The target was a phage tail protein: MSKLEREAMATYLDSTFKRVVASASWVLVGDDIEDMSVELNPDTETTKNILGQTKTRDNGYEPSMDADPFYADPDNKLYPVLRDIALERKKGDACKTLMLEVIVEDTAATNHLAYVREVIVKPQSYGGDTAGLNIPFAVSEDGKFTKGYVSAASLKTGTPEFNEGAAPASDKSTSLA

The starting antibody Fv, with residues prefixed H: (heavy) or L: (light) and numbered sequentially along each chain, was: VH: QVQLQESGPGLVKPSETLSLTCTVSGFSDPPPQVHWVRQAPGKGLEWLGVIYVLLPDKYNTPFTSRLTISVDTSKNQFSLKLSSVTAADTAVYYCARQRRGAADHWGQGTLVTVSS VL: EIVLTQSPDFQSVTPKEKVTITCRASQSVFKYLHWYQQKPDQSPKLLIKHATTLESGIPSRFSGSGSGTDFTLTINSLEAEDAATYYCQQFRGYPRTFGQGTKLEIK

Predicted starting complex, target first:
Amino acid sequence: MSKLEREAMATYLDSTFKRVVASASWVLVGDDIEDMSVELNPDTETTKNILGQTKTRDNGYEPSMDADPFYADPDNKLYPVLRDIALERKKGDACKTLMLEVIVEDTAATNHLAYVREVIVKPQSYGGDTAGLNIPFAVSEDGKFTKGYVSAASLKTGTPEFNEGAAPASDKSTSLA
Amino acid sequence: QVQLQESGPGLVKPSETLSLTCTVSGFSDPPPQVHWVRQAPGKGLEWLGVIYVLLPDKYNTPFTSRLTISVDTSKNQFSLKLSSVTAADTAVYYCARQRRGAADHWGQGTLVTVSS
Amino acid sequence: EIVLTQSPDFQSVTPKEKVTITCRASQSVFKYLHWYQQKPDQSPKLLIKHATTLESGIPSRFSGSGSGTDFTLTINSLEAEDAATYYCQQFRGYPRTFGQGTKLEIK
């Protein structure tokens, strides 16, 4: 597997903030497939029973996004929602939306592995310079995910179409096609 | 060892179309994105556009009506076409691989002169 | 469009001196700014990523600082080989834009 295939990821947020996959309006965050990563923070805990036997409980992982913020300018569909969250000091469910992550392991594949998960989005500031208002925001994961795939064709259009379920076995590209 | 190399005609007549090719080696697959940048003699750098293999392409605003960039994945070649050229389009043209927002590999550049 | 304005346009400097080049953005680019070096008749070469991170293989005498709208490239103890034109570039958004350049000469 080439290094490019393992490092490529595209991330989208649902600008509707309705947390319904079927009606999501996906907006690309970041402008480079390689700019994103997720840190896995493993969590375990160890206890002893009354017989002195040691037990270790695997609490799973608490994933987090890269520390660098994302940005939404006024032309971005996320901007009005982020503006309202910031100005009205919204919290809780009003800050929750869906995130689509597309993992590109082979640029020649017709379908790419993808995940949809619930995330919390927090604007970090509002206002600023005179020429334009961009809203930096942080994304943190909270909740479960749905595994699926996105076609290469839908990625190229800028409106990815998420399909739940295992990515179909890619037909090996037929050199005669 | 990623390498990029621009090629094309050195001289183009006004009102015609400038056509350039960027050949990329050192990958088995095309890189996920390639940028085009130009530099008029004695002037600074000007970003022209980016072609993404898996995302929509983007062009600098003044060029949206004149510029087409494309990729031939079977040849690892990225092409630039700029129509209706004038003397103002005389420049050295670069292709560059961008990674994490930074252009870390550049071609050597090719001079295109627009002259009668 | 985000305009980057560099200062100075030109500077003549003595080896071993500390050199400072500034880049001012017309609106915040946060830390989404790179610095490039271009020697005569050569392609640009990446020096500093994300305002402050030194690219692999670049001498430690180069450093970058700043965020938001004001950025600085510093060359501590200038060497003769550092004679070049230096460009800042923002990648906060599209279109990508470059500063007009700062030319350094040794003398």

All structures were predicted, and every binding outcome was computed from them rather than measured.

## Candidate 1: H:Arg99 to lysine

The first candidate put lysine in place of H:Arg99, a CDR-H3 residue that formed a salt bridge with target Glu34. The substitution was predicted to spare affinity, and the starting design remained the current lead. The pose shifted, and lysine only grazed target Glu34 and Asp35. New packing elsewhere, including H:Val53 against target Thr107, may have offset the lost bridge.

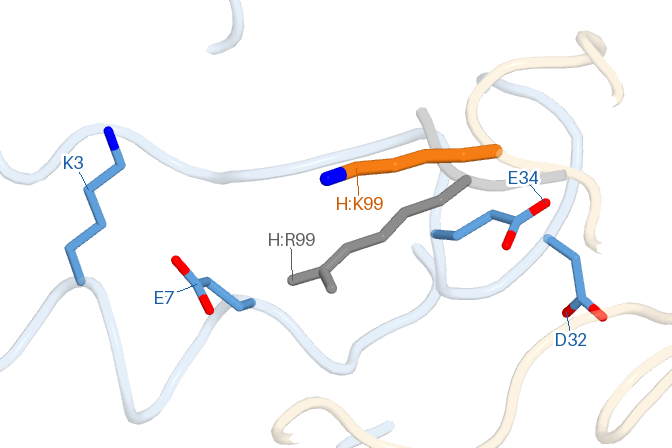
Lysine (orange) in place of H:Arg99 (gray), with target Lys3, Glu7, Asp32 and Glu34 in blue. In every panel, a dashed line is a polar contact in that particular model; a bond that most other predictions lack is treated as absent in the text.

## Candidate 2: H:Pro56 to threonine

Threonine went in place of H:Pro56 in CDR-H2, which rested against target Lys156 and Gly158. The modelled effect was to reduce binding relative to the current lead, so proline stayed. The variant could not be placed reliably, leaving its contacts unknown. Proline restricts the backbone, and a more flexible loop may have fitted the target less well.

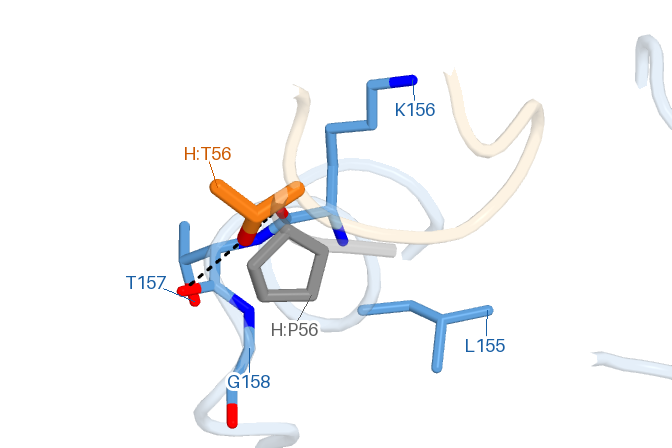
Threonine in place of H:Pro56, with target Leu155 through Gly158.

## Candidate 3: H:Pro56 to histidine

Histidine in place of H:Pro56 offered an aromatic ring where proline had met target Lys156 and Gly158. This variant was predicted to bind less strongly than the current lead and was dropped. No dependable pose emerged. Histidine's ring does not tie back to the backbone, so it plausibly lacked the same restraint as threonine.

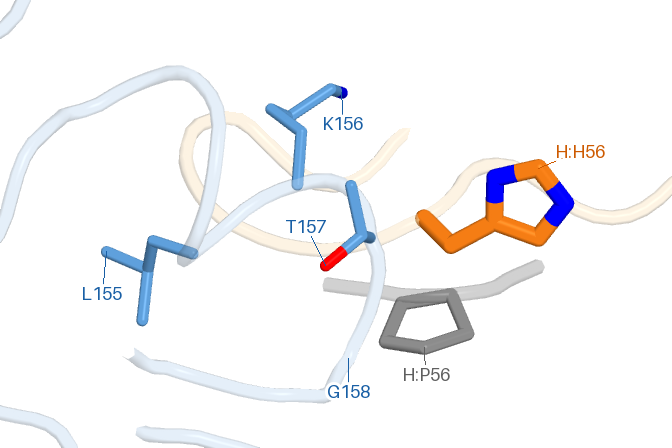
Histidine in place of H:Pro56, with target Leu155 through Gly158.

## Candidate 4: L:Arg96 to asparagine

In CDR-L3, asparagine went in place of L:Arg96, the salt-bridge partner of target Asp31. Engineered into the current lead, the substitution preserved computed binding, but was not adopted. Asparagine made no consistent target contact. The pose shifted and CDR-H2 gained packing against target Leu28, Thr107 and Thr157, which may have compensated in this setting.

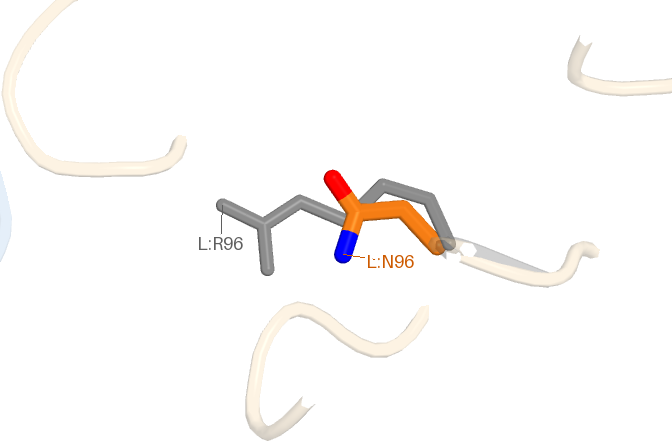
Asparagine in place of L:Arg96, with the old binder laid onto the new pose and no target residue near enough to draw.

## Candidate 5: H:Asp57 to tryptophan

Tryptophan was tried in place of H:Asp57, which formed a salt bridge from CDR-H2 to target Lys156. This binder was expected to hold the target less avidly than the current lead, and aspartate stayed. Its pose was too uncertain to assign contacts. A neutral indole cannot balance lysine's charge, so lost charge pairing, added bulk or both could have been responsible.

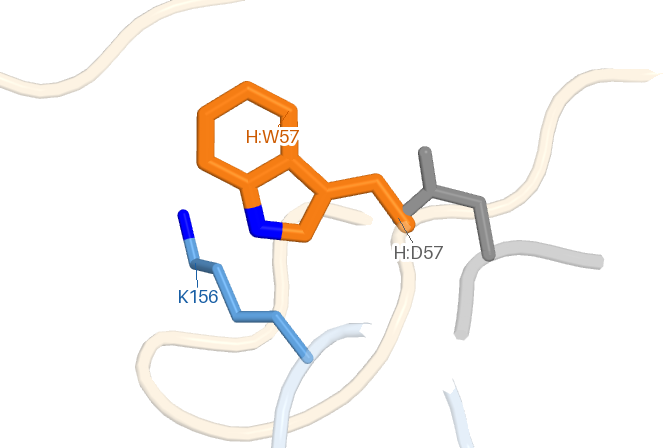
Tryptophan in place of H:Asp57, with target Lys156.

## Candidate 6: H:Pro32 to lysine

This candidate carried lysine in place of H:Pro32, a CDR-H1 residue that only brushed target Glu34. The substitution was expected to leave affinity intact, and the current lead stood. Lysine packed against target Ala8 and Ile33, and CDR-H2 gained some packing, but H:Gln33 lost its hydrogen bond to target Asp32. The gains and losses may have roughly cancelled.

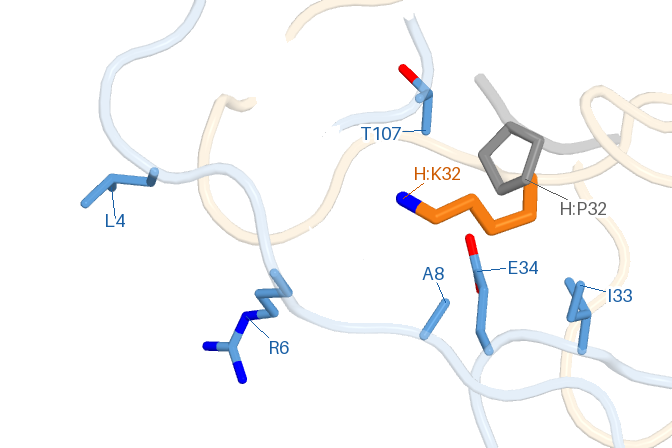
Lysine in place of H:Pro32, with target Leu4, Arg6, Ala8, Ile33, Glu34 and Thr107.

## Candidate 7: H:Pro56 to aspartate

Aspartate in place of H:Pro56 introduced a negative charge where proline lay against target Lys156 and Gly158. The substitution compromised predicted affinity and was not kept. There was no trustworthy pose to inspect. With three chemically different replacements all faring worse, proline's shape and rigidity seemed more valuable than a possible charge pair with the target lysine.

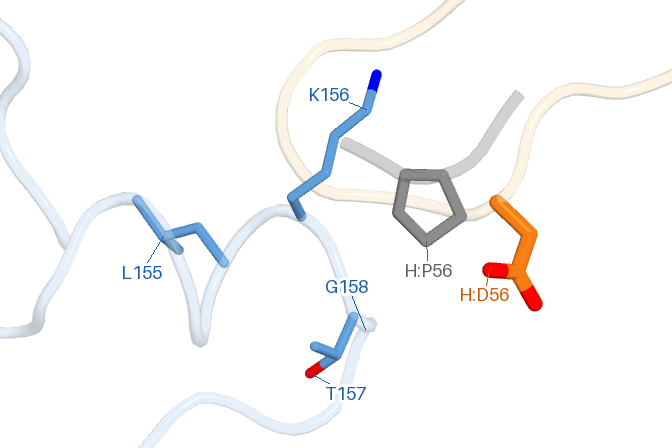
Aspartate in place of H:Pro56, laid onto the earlier design's pose, with target Leu155 through Gly158.

## Candidate 8: H:Tyr52 to asparagine

Asparagine went in place of H:Tyr52 in CDR-H2. The tyrosine had hydrogen-bonded to the backbone of target Asp31 and, through its own backbone, to target Lys156. The computed effect was to improve binding, and this candidate became the current lead.

H:Asn52 kept the backbone bond to target Lys156 but gave up the bond to Asp31. Nearby, H:Leu54 gained packing against target Thr107, and H:Leu55 against target Leu155. The smaller side chain may have let the loop's leucines settle more closely, a gain apparently worth more than the lost hydrogen bond.

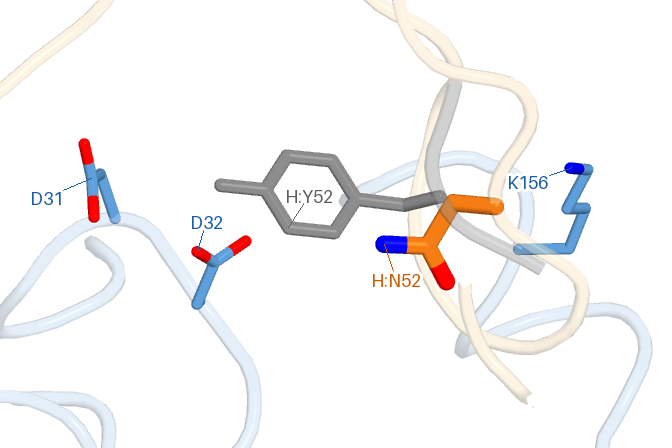
Asparagine in place of H:Tyr52, with target Asp31, Asp32 and Lys156.

## Candidate 9: H:Pro32 to leucine

With H:Asn52 carried forward, leucine went in place of H:Pro32, which now had no consistent target contact. The variant was predicted to bind far more strongly and became the current lead.

Leucine made only light contacts, with target Leu4, Ala8, Ile33, Asp35 and Thr107, but the pose shifted. H:Asp29 left the like-charged target Asp106, packed against target Leu4 and hydrogen-bonded to the backbone of target Glu5, although that put it near another negative charge. L:Tyr94 lost its packing against target Asp31. Leucine's own contacts hardly explained so large a gain; an uncharged, hydrophobic side chain may have helped CDR-H1 reseat against the target's N-terminal segment. Lysine had brought no such benefit, though it was tested before H:Asn52 was present.

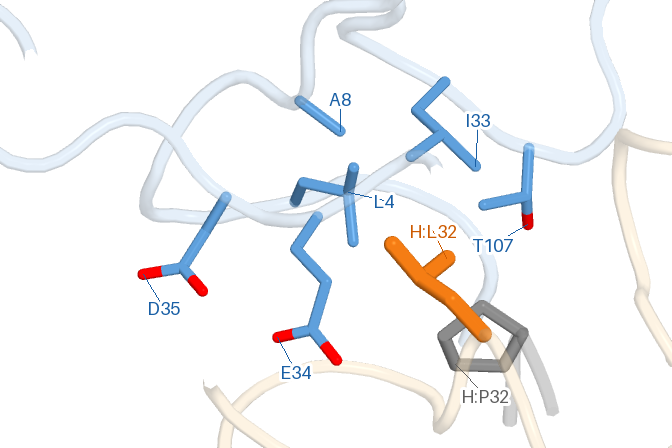
Leucine in place of H:Pro32, with target Leu4, Ala8, Ile33, Glu34, Asp35 and Thr107.

## Candidate 10: L:Arg96 to lysine

Lysine went in place of L:Arg96, whose salt bridge was now with target Asp32. Built into the current lead, which carried H:Leu32 and H:Asn52, the substitution greatly loosened modelled binding and was discarded.

Lysine held no steady contact. The pose moved, and although the light chain gained contacts elsewhere, H:Gln33, H:Leu54 and H:Leu55 lost theirs with target Ile33, Thr107 and Asp32, respectively. Arginine's reach and forked guanidinium group probably anchored this pose in a way charge alone could not. Asparagine had been tolerated here in the starting design, suggesting that the position's importance depended on the pose.

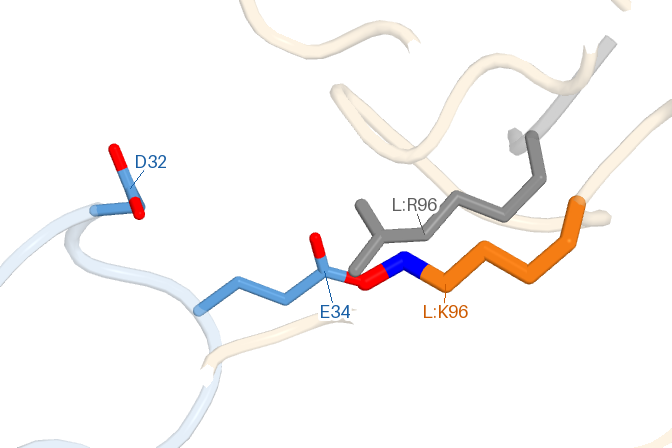
Lysine in place of L:Arg96, with target Asp32 and Glu34.

## Candidate 11: L:His50 to methionine

In CDR-L2, methionine went in place of L:His50, which lightly touched target Ile50 and Leu51. This binder was expected to bind less avidly than the current lead and was set aside. Methionine found no lasting contact, and the pose shifted. H:Pro30 lost its packing against target Ser2, and H:Gln33 its hydrogen bond to the backbone of target Ile33. Histidine's faint contacts did not explain the result, though it may have helped orient the binder.

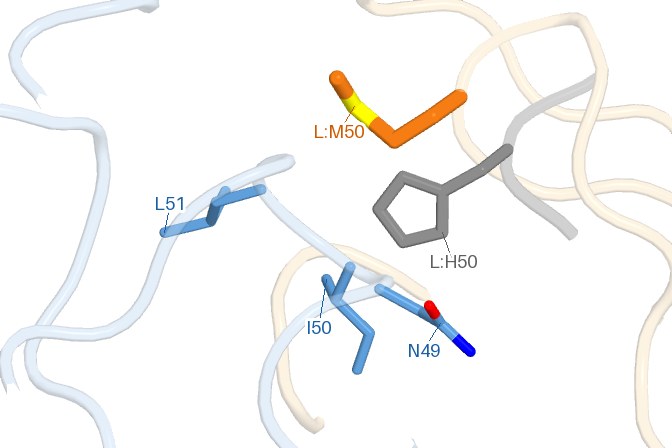
Methionine in place of L:His50, with target Asn49, Ile50 and Leu51.

## Candidate 12: H:Pro30 to isoleucine

Isoleucine was tried in place of H:Pro30, a CDR-H1 residue lying against target Ser2 and Leu4. Affinity was expected to remain about the same, and the current lead was retained. Isoleucine merely skimmed target Met1, Leu4 and Thr107. This proline's close packing therefore seemed dispensable, at least with another nonpolar residue there.

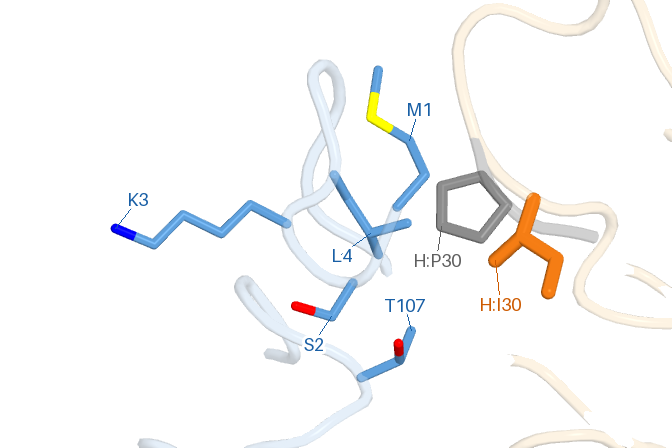
Isoleucine in place of H:Pro30, with target Met1 through Leu4 and Thr107.

## Candidate 13: H:Arg100 to phenylalanine

Phenylalanine went in place of H:Arg100 in CDR-H3. The arginine formed a salt bridge with target Asp35 and a hydrogen bond from its backbone to target Glu34, but sat near the like-charged target Arg6. The substitution compromised predicted affinity and was not adopted.

In a shifted pose, the ring packed against target Arg6, Glu7, Ile33 and Glu34. Both polar links disappeared, as did contacts made by H:Gln33, H:Leu54 and H:Leu55. Added packing and relief from repulsion apparently did not repay those losses.

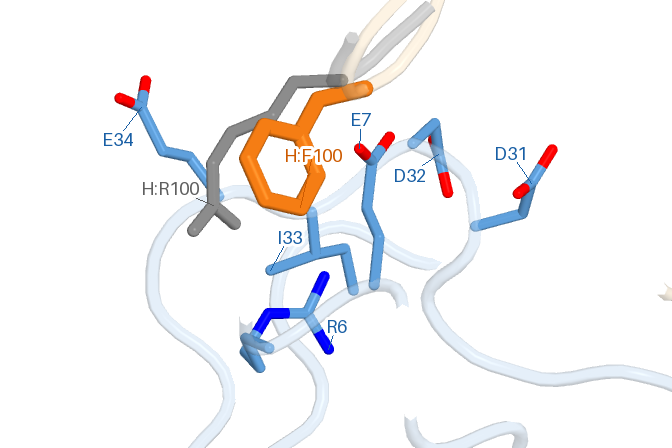
Phenylalanine in place of H:Arg100, with the old binder laid onto the new pose beside target Arg6, Glu7 and Asp31 through Glu34.

## Candidate 14: H:Arg99 to tryptophan

Tryptophan went in place of H:Arg99, by now paired in a salt bridge with target Asp35. The change did essentially nothing to computed binding, and the current lead stayed. Tryptophan lay against target Arg6, while L:Tyr94 regained packing against target Asp31. As with lysine here, new packing seemed able to make up for the salt bridge.

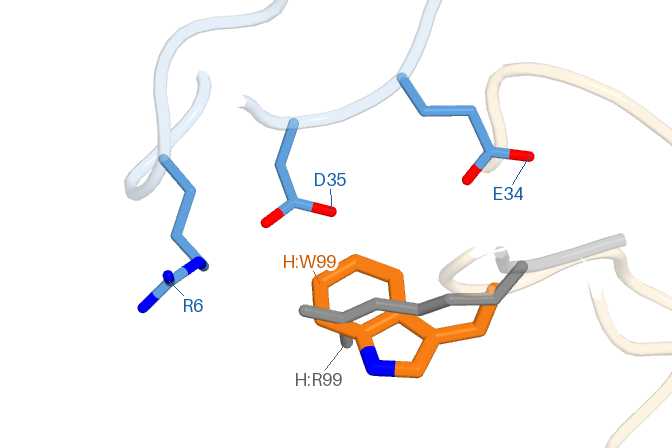
Tryptophan in place of H:Arg99, with target Arg6, Glu34 and Asp35.

## Candidate 15: H:Arg100 to serine

Serine went in place of H:Arg100, which engaged target Glu34 and Asp35 and lay near target Arg6. The variant was predicted to bind less strongly than the current lead and was not kept. Serine scarcely reached target Asp32 and Glu34, and the pose shifted, costing contacts at H:Pro30, H:Gln33 and H:Leu54. Since a large aromatic and a small polar residue both fell short, losing arginine's polar links was the likely shared cause.

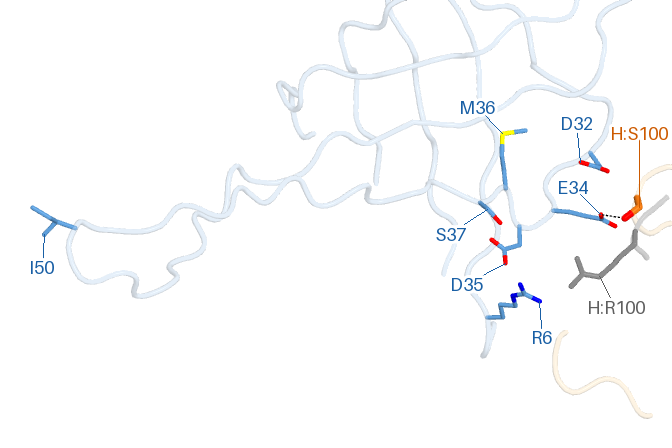
Serine in place of H:Arg100, with target residues including Arg6, Asp32, Glu34 and Asp35.

## What the predictions favored

The best design carried asparagine in place of H:Tyr52 and leucine in place of H:Pro32: VH: QVQLQESGPGLVKPSETLSLTCTVSGFSDPPLQVHWVRQAPGKGLEWLGVINVLLPDKYNTPFTSRLTISVDTSKNQFSLKLSSVTAADTAVYYCARQRRGAADHWGQGTLVTVSS VL: EIVLTQSPDFQSVTPKEKVTITCRASQSVFKYLHWYQQKPDQSPKLLIKHATTLESGIPSRFSGSGSGTDFTLTINSLEAEDAATYYCQQFRGYPRTFGQGTKLEIK

It was predicted to bind far better than the starting design, with moderate confidence in the modelled interface.

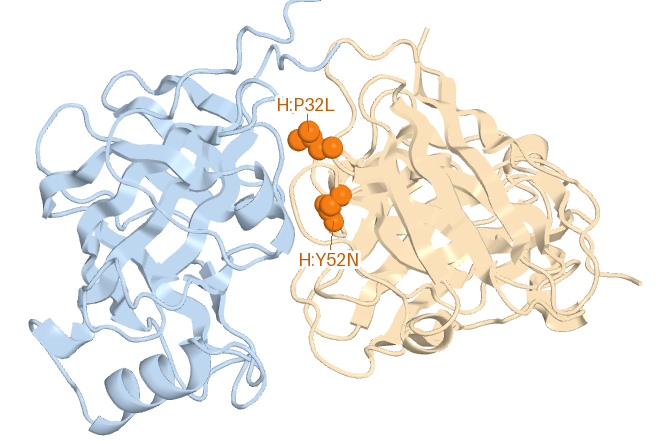
The final complex, with the target pale blue, the binder pale orange, and H:Leu32 and H:Asn52 as orange spheres.

The predictions favored arginines facing the target's acidic loop, with L:Arg96 paired to target Asp32 and H:Arg100 to target Asp35. Hydrogen bonds from H:Gln33, H:Gln98 and L:Tyr94 reached the same loop, though these positions were not varied. In CDR-H2, rigid H:Pro56 and acidic H:Asp57 were preferred around target Lys156, beside H:Leu54 and H:Leu55, which covered target Ile33, Val104 and Leu155. The gains came from compact, polar H:Asn52 and hydrophobic H:Leu32, both apparently acting through the fit of their neighbors. H:Pro30 and H:Arg99 tolerated the replacements tried.

The predictions argued against replacing H:Pro56, putting a bulky neutral residue at H:Asp57, removing the charge of H:Arg100, or exchanging L:His50 for methionine. In the final pose they strongly favored arginine itself at L:Arg96, where even lysine was a poor substitute.